# Substitutions in a minibinder against ribonuclease VapC

The target is ribonuclease VapC from Actinomycetes.

Target sequence: MTEAVLLDTSAVIALPRPEELSLDAPAAISSITLAELAAGVHGAARPRDRASRLVRLQRVEARMVCLPFTPEAARMYGQLYAMVLDGGRQPRGRRMDLLIAAVAAIHRIPLVTRNGADFTDLAPLVKVIALPALPTAD

Starting binder sequence: FSEEEEKKFNKLLKKFDERFGDDFEKLAKLLQEFVDVAINKKFTGEEFKKYKDEFLDKIDEIFEQ

The two are predicted to dock like this:
Amino acid sequence: MTEAVLLDTSAVIALPRPEELSLDAPAAISSITLAELAAGVHGAARPRDRASRLVRLQRVEARMVCLPFTPEAARMYGQLYAMVLDGGRQPRGRRMDLLIAAVAAIHRIPLVTRNGADFTDLAPLVKVIALPALPTAD
Amino acid sequence: FSEEEEKKFNKLLKKFDERFGDDFEKLAKLLQEFVDVAINKKFTGEEFKKYKDEFLDKIDEIFEQ
């Protein structure tokens, strides 16, 4: 894939494998995902988990483009929120997802996620690349 | 979208933009503050959940005028 994409937090925690999605250009994240990753470091119960989450955060900061949340993104969030309400659904439980989707939408790049079902109703404003859920053990 | 559904959706978007034009800057600033705090403070999981819920409530207050 030669075009940029925006990874949501689920896709950053479990990066796409080449057979799922080949990333040839730098991946983008929103600043919201950066905040969630940073909070996840200190929220980890075990020191091993904190250390691995810190390493992941450092790699993300070094390797990915972090897109800011601008007033333009805020306008798109309102549009997505209104669209969910107009479709008869409740946006309240999805506000973080809608904020991230708004960033992808204003940059006109696909949102890559392992939770594709959570975003299906945002078409046509948000293009979604759904990655498979990770296999469960046994 | 049918033509009728697209027309209704565009009217909703236009009303939304007209009503909340200044509030989009407020939302962007609130989110930038949320990110700065989340990155710099060493929240426990419960503390971050509470802080996130408070942030989301502030966002909803912007649009409930």

None of these binders has been made or assayed, and all structures and effects on binding are computed predictions.

## Design 1: p.Glu25Pro

The substitution p.Glu25Pro, in the binder's first helix, leaves predicted binding essentially unchanged. Glu25 rests against the target's Pro71, whereas proline only grazes it, and binder Leu12 loses contact with target Ala82. Proline often strains a helix, so this position appears tolerant. With nothing gained, the starting sequence remains the best design so far.

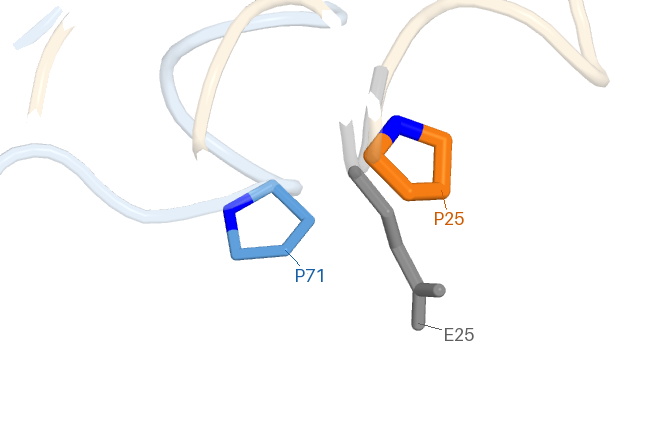
Close-up of p.Glu25Pro with target Pro71, showing the old side chain in gray, the new one in orange and the target residue in blue. Throughout, dashed lines are the polar contacts of just the one model drawn; the discussion ignores those that don't recur across predictions.

## Design 2: p.Leu27Pro and p.Phe48Met

Combining p.Leu27Pro in the first helix with p.Phe48Met in the second greatly reduces predicted binding. In the starting binder, Leu27 lies against target Phe69, Ala74 and Tyr77, and Phe48 covers target Ala39. The variant cannot be placed reliably on the target, so its contacts are unknown. Proline may both remove a hydrophobic anchor and distort the helix, but its effect cannot be separated from that of methionine. Neither substitution is kept.

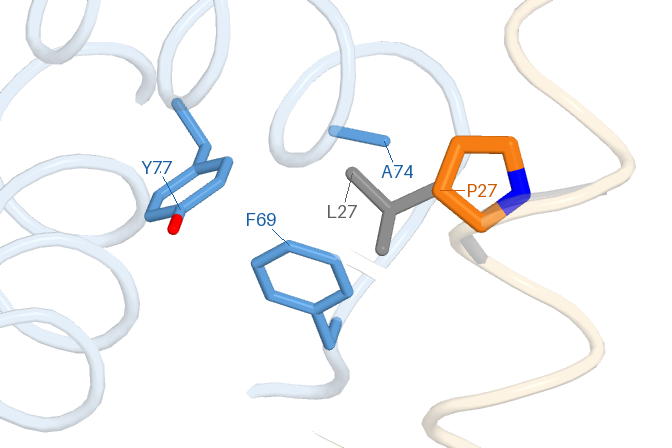
The p.Leu27Pro substitution with target Phe69, Ala74 and Tyr77.

## Design 3: p.Glu25Gln and p.Phe63Trp

With p.Glu25Gln and p.Phe63Trp, the design ranks about level with the starting binder. Gln25 meets target Pro71 as glutamate does, again suggesting that position 25 needs no negative charge. In the second helix, Trp63 retains phenylalanine's contact with target Tyr77 and extends to Gly78, while binder Phe48 picks up target Glu36. Extra contact brings no clear predicted benefit here, and the pair is set aside.

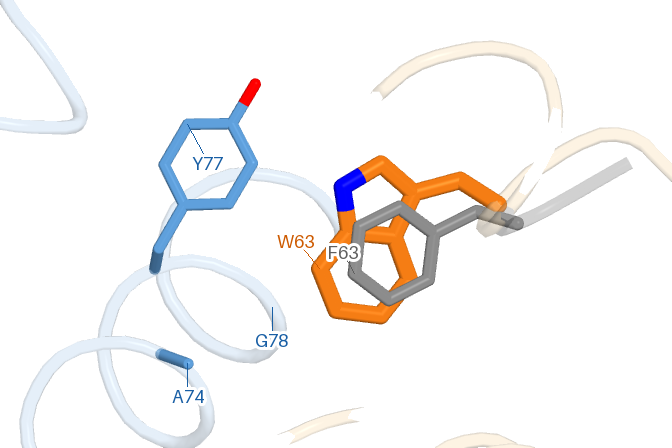
The p.Phe63Trp substitution with target Ala74, Tyr77 and Gly78.

## Design 4: p.Phe9Leu and p.Leu27Tyr

The first-helix pair p.Phe9Leu and p.Leu27Tyr is expected to hurt binding severely. Binder Phe9 originally sits against target Met83 and Leu125, and binder Leu27 against target Phe69, Ala74 and Tyr77. No dependable model of the new complex emerges. Leucine may fill too little space at position 9, or tyrosine may be too bulky and polar at position 27. The starting binder stays in place.

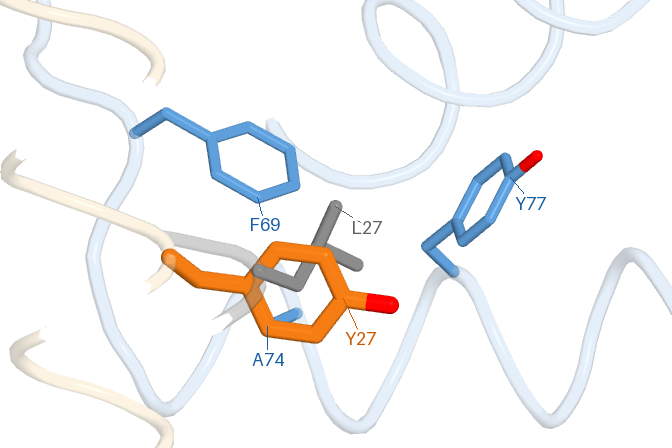
The p.Leu27Tyr substitution with target Phe69, Ala74 and Tyr77.

## Design 5: p.Val35Leu

On its own, p.Val35Leu makes the design rank far worse than the starting binder. Val35, in the first helix, fits against the target's small Ser31 and Ala35, and with leucine the binder's placement becomes uncertain. Small target side chains let a helix approach closely, so even a conservative increase in length may be more than the site accepts. Valine is retained.

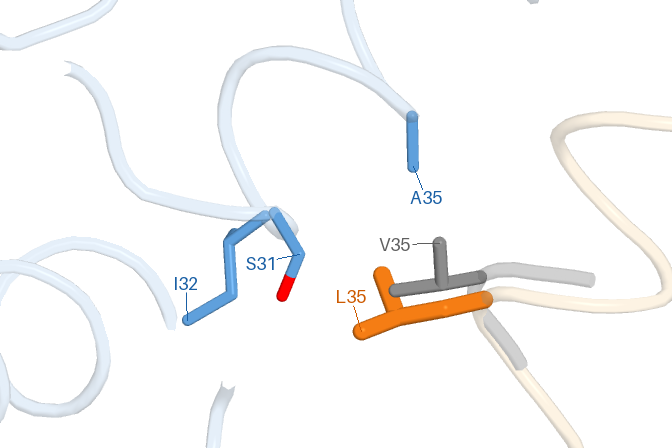
The p.Val35Leu substitution with target Ser31, Ile32 and Ala35.

## Design 6: p.Val35Lys

At the same position, p.Val35Lys reduces predicted binding relative to the starting binder. Lysine still reaches target Ser31 and Ala35, but its surroundings shift. Binder Phe34 gains contact with target Ala35, and binder Phe43 forms a backbone hydrogen bond with target Gly43. Meanwhile, binder Gln32 loses its hydrogen bond to the backbone of target Phe69, and binder Phe55 leaves target Leu99.

Both longer replacements do worse than valine, which suggests a tight space, although flexible lysine may adapt more easily than branched leucine. Val35 again stays.

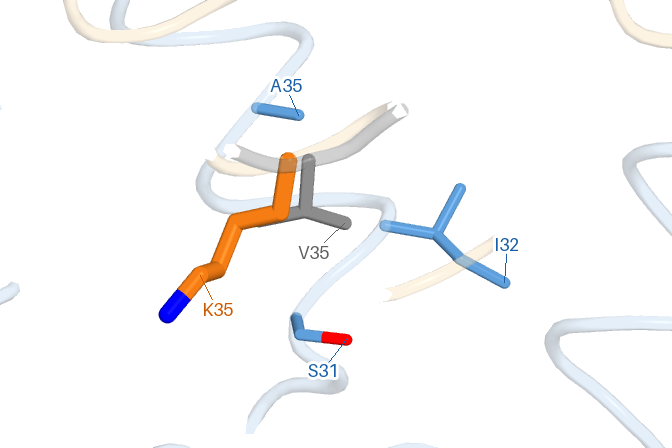
The p.Val35Lys substitution with target Ser31, Ile32 and Ala35.

## Design 7: p.Phe43Thr

The substitution p.Phe43Thr, in the loop between the binder's helices, sharply reduces predicted binding. Phe43 only brushes target Ala39, His42 and Gly43, and the threonine variant has no trustworthy bound arrangement. Such light contacts do not explain so large a loss. The aromatic ring may instead support the binder's own turn. The substitution is discarded.

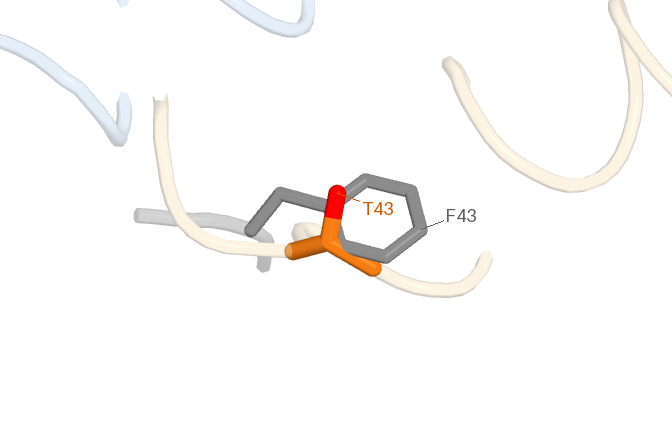
The p.Phe43Thr variant laid onto the earlier design's pose, with no target residue near enough to be drawn.

## Design 8: p.Leu13Phe

With p.Leu13Phe in the first helix, predicted binding is improved over the starting binder. Leucine contacts target Gln79, and phenylalanine keeps that contact while also reaching target Leu125. The larger ring plausibly covers hydrophobic surface that leucine leaves open, outweighing a lost contact between binder Leu31 and target Leu99. This becomes the best design so far.

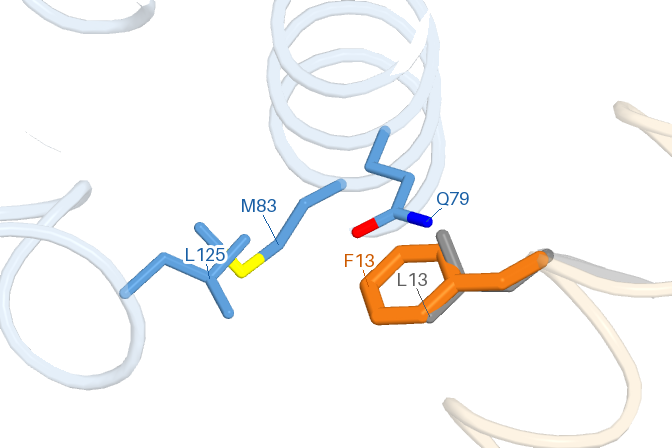
The p.Leu13Phe substitution with target Gln79, Met83 and Leu125.

## Design 9: p.Phe1Met

Adding p.Phe1Met to design 8 is expected to help binding. At the binder's amino terminus, both side chains lie against target Pro124, and after the substitution binder Phe9 touches that proline too. Flexible methionine may allow this end of the binder to settle more comfortably than a rigid ring does. Met1 is carried forward with Phe13.

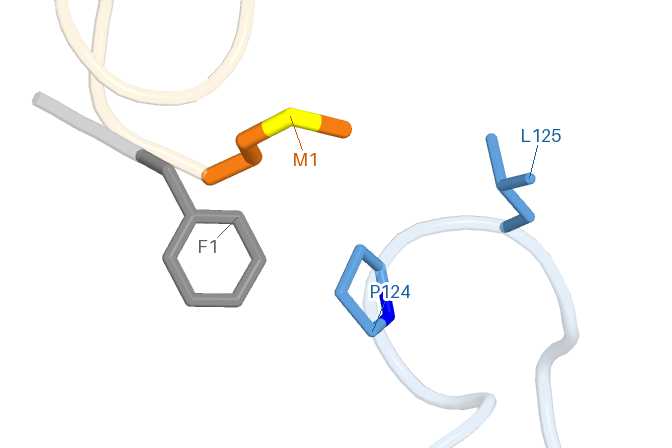
The p.Phe1Met substitution with target Pro124 and Leu125.

## Design 10: p.Phe20Met and p.Phe43Leu

A design carrying p.Phe20Met in the first helix and p.Phe43Leu in the loop ranks worse than design 9. Neither residue at position 20 engages the target consistently. Leu43 skims target His42 and Gly43 but lacks phenylalanine's light touch on Ala39. Target Gly78 also trades its contact with binder Phe16 for one with Phe63.

The result fits a preference for phenylalanine at position 43, though either substitution could be responsible. Both are dropped.

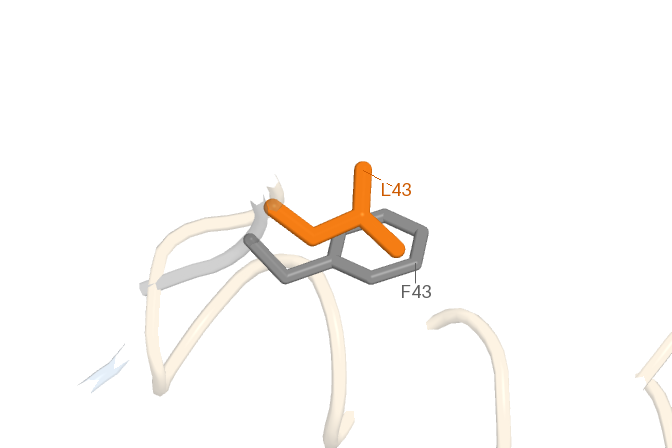
The p.Phe43Leu substitution, with no target residue near enough to be drawn.

## Design 11: p.Leu31Val

Shortening a first-helix side chain through p.Leu31Val improves predicted binding over design 9. Leu31 contacts target Ile32 and Phe69, while valine contacts these and Leu99 as well. Further along the helix, binder Val35 gains target Ile32 and binder Ile39 gains target Ala35, although binder Ala28 loses target Thr70.

When a smaller residue reaches more of its partner, a likely explanation is that the helix can sit closer. Val31 joins Met1 and Phe13 in the best design so far.

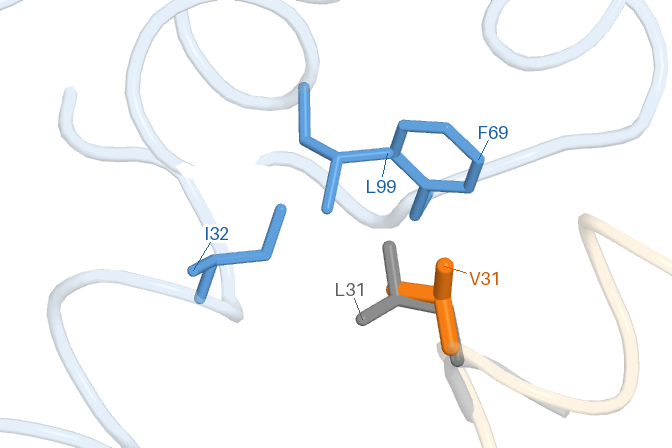
The p.Leu31Val substitution with target Ile32, Phe69 and Leu99.

## Design 12: p.Phe9Tyr and p.Phe16Ala

Together, p.Phe9Tyr and p.Phe16Ala give a design that ranks better than design 11. Tyr9 preserves the aromatic contact with target Met83 and Pro124. Phe16 lies against target Gly78, Tyr81 and Ala82, whereas alanine only grazes Gly78, Gln79 and Ala82. Its neighbors in the first helix gain ground, however: Leu12 and Phe13 reach target Met83, and Asp17 nestles against target Arg75.

Removing a bulky ring opposite small target residues may let the helices draw together, but neither substitution is tried alone. Both are carried forward.

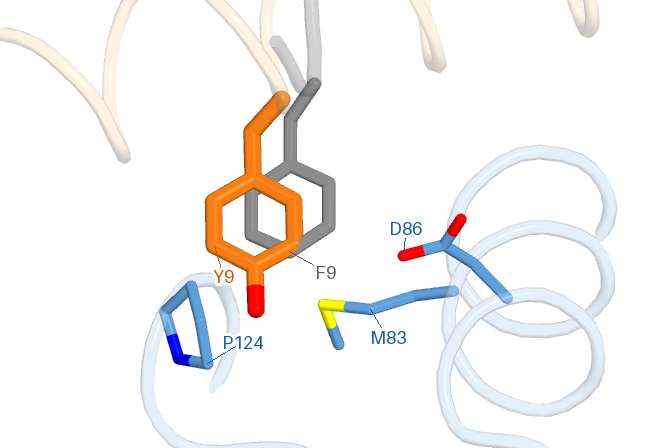
The p.Phe9Tyr substitution with target Met83, Asp86 and Pro124.

## Design 13: p.Ile39Val

After p.Ile39Val, predicted binding is about the same as for design 12. Ile39, near the end of the first helix, leans on target Leu34 and Ala38. The shorter valine makes only glancing contact with these and with Ala35. Close packing at this edge therefore seems to contribute little, and design 12 remains the best design so far.

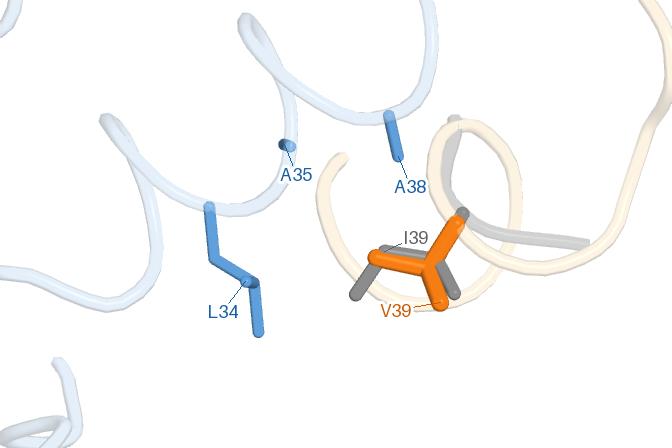
The p.Ile39Val substitution with target Leu34, Ala35 and Ala38.

## Design 14: p.Leu12Phe

Introducing p.Leu12Phe into design 12 greatly reduces predicted binding. Leucine fits against target Ala82, Met83 and Asp86, but phenylalanine keeps only Asp86. Binder Asp17 loses its hydrogen bond to target Gln79, and binder Phe20 loses the contacts with target Gly78 and Tyr81 that it makes in design 12.

The ring probably props the helices apart. The same exchange that is favored at neighboring position 13 is thus rejected at position 12.

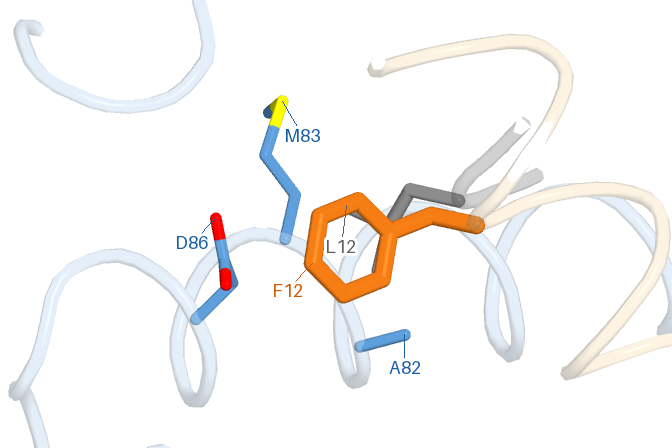
The p.Leu12Phe substitution with target Ala82, Met83 and Asp86.

## Design 15: p.Asp17Tyr and p.Phe34Ala

With p.Asp17Tyr and p.Phe34Ala, both in the first helix, the design ranks far below design 12. Tyr17 still touches target Arg75 but gives up aspartate's salt bridge to it and the hydrogen bond to target Gln79. Ala34 falls short of target Met96, which phenylalanine covers.

Elsewhere, binder Phe24 gains target Gly78, but binder Phe13 and Ala28 lose target Met83 and Thr70, respectively, and the salt bridge from binder Lys52 to target Glu36 disappears. Lost charge pairing, lost hydrophobic cover or both could account for the result. Neither substitution is kept.

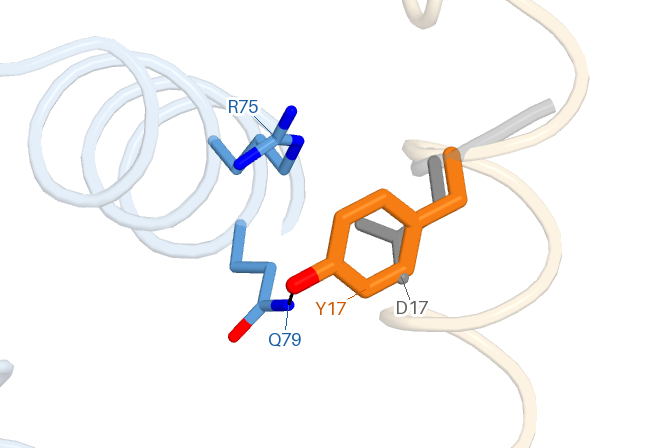
The p.Asp17Tyr substitution with target Arg75 and Gln79.

## Design 16: p.Ile59Trp

In the second helix, p.Ile59Trp is expected to hurt binding greatly compared with design 12. Isoleucine contacts target Tyr77 and Leu99. Tryptophan keeps both, adds Phe69 and forms a hydrogen bond to Tyr77. Yet the first helix shifts its contacts: although Phe24 gains target Pro71, binder Leu12, Phe20 and Leu27 lose target Met83, Tyr81 and Phe69, respectively.

The large indole appears to win local contacts at the expense of the wider fit, and Ile59 is retained.

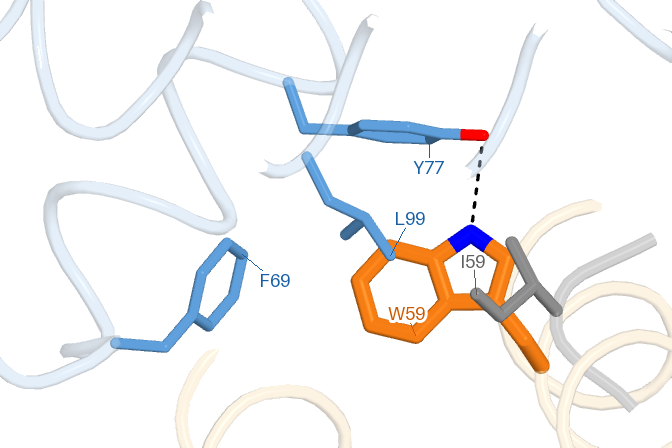
The p.Ile59Trp substitution with target Phe69, Tyr77 and Leu99.

## Design 17: p.Thr44Ile

The loop substitution p.Thr44Ile reduces predicted binding relative to design 12. Threonine lightly touches target Gly43, and isoleucine instead brushes target His42. Binder Phe20 loses target Gly78, and binder Lys52 loses its salt bridge to target Glu36. Threonine's hydroxyl can stabilize a turn or the start of a helix, so the cost may arise indirectly through the binder's shape. Thr44 stays.

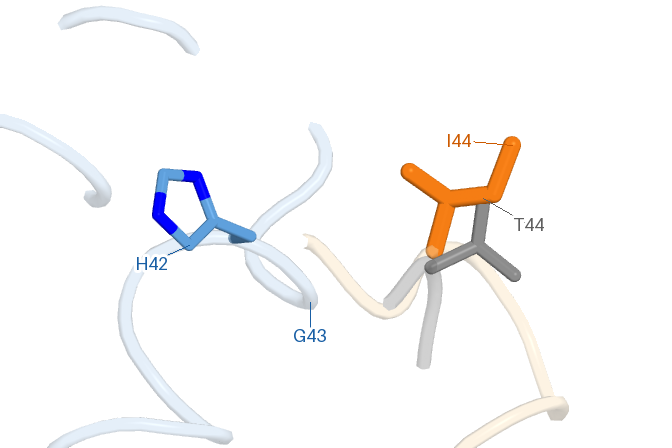
The p.Thr44Ile substitution with target His42 and Gly43.

## The final design: p.Phe1Met, p.Phe9Tyr, p.Leu13Phe, p.Phe16Ala and p.Leu31Val

Design 12 is the best overall. It ranks far better than the starting binder, and its interface is predicted with confidence.

Final binder sequence: MSEEEEKKYNKLFKKADERFGDDFEKLAKLVQEFVDVAINKKFTGEEFKKYKDEFLDKIDEIFEQ

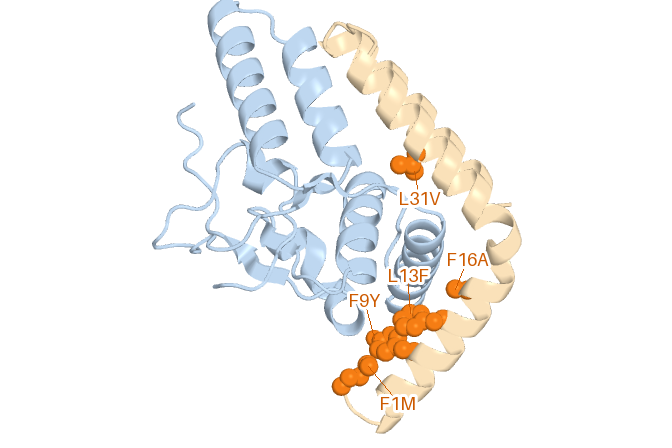
The whole final complex, with the target in pale blue, the binder in pale orange and the side chains that differ from the start as orange spheres.

## What this target wants from a binder

The predictions favor a long, mostly hydrophobic helical face with carefully sized side chains. Aromatic residues suit binder positions 9 and 13, which between them cover target Gln79, Met83, Pro124 and Leu125. Nearby, methionine is preferred to phenylalanine at position 1, and leucine to phenylalanine at position 12. Alanine at position 16 is favored in combination with Tyr9.

In the center, compact aliphatic residues fare best. Binder Leu27, Val31, Val35 and Ile59 fit the surface around target Ile32, Ala35, Phe69, Tyr77 and Leu99, with binder Phe34 covering target Met96. Charged residues border this face in the final model, where binder Lys8, Asp17, Lys52, Asp60 and Glu64 pair with target Asp86, Arg75, Glu36, Arg95 and Arg92, respectively. None of these pairs is probed in isolation.

The predictions argue against enlarging binder positions 12, 35 and 59, and against replacing loop residues Phe43 and Thr44, even though these hardly meet the target. Evidence from paired substitutions also cautions against proline or tyrosine at position 27, and against removing Asp17 and Phe34 together. Positions 25, 39 and 63 tolerate the substitutions tried. Overall, the predictions favor side chains that let the whole face stay seated over those that add local contacts while displacing others.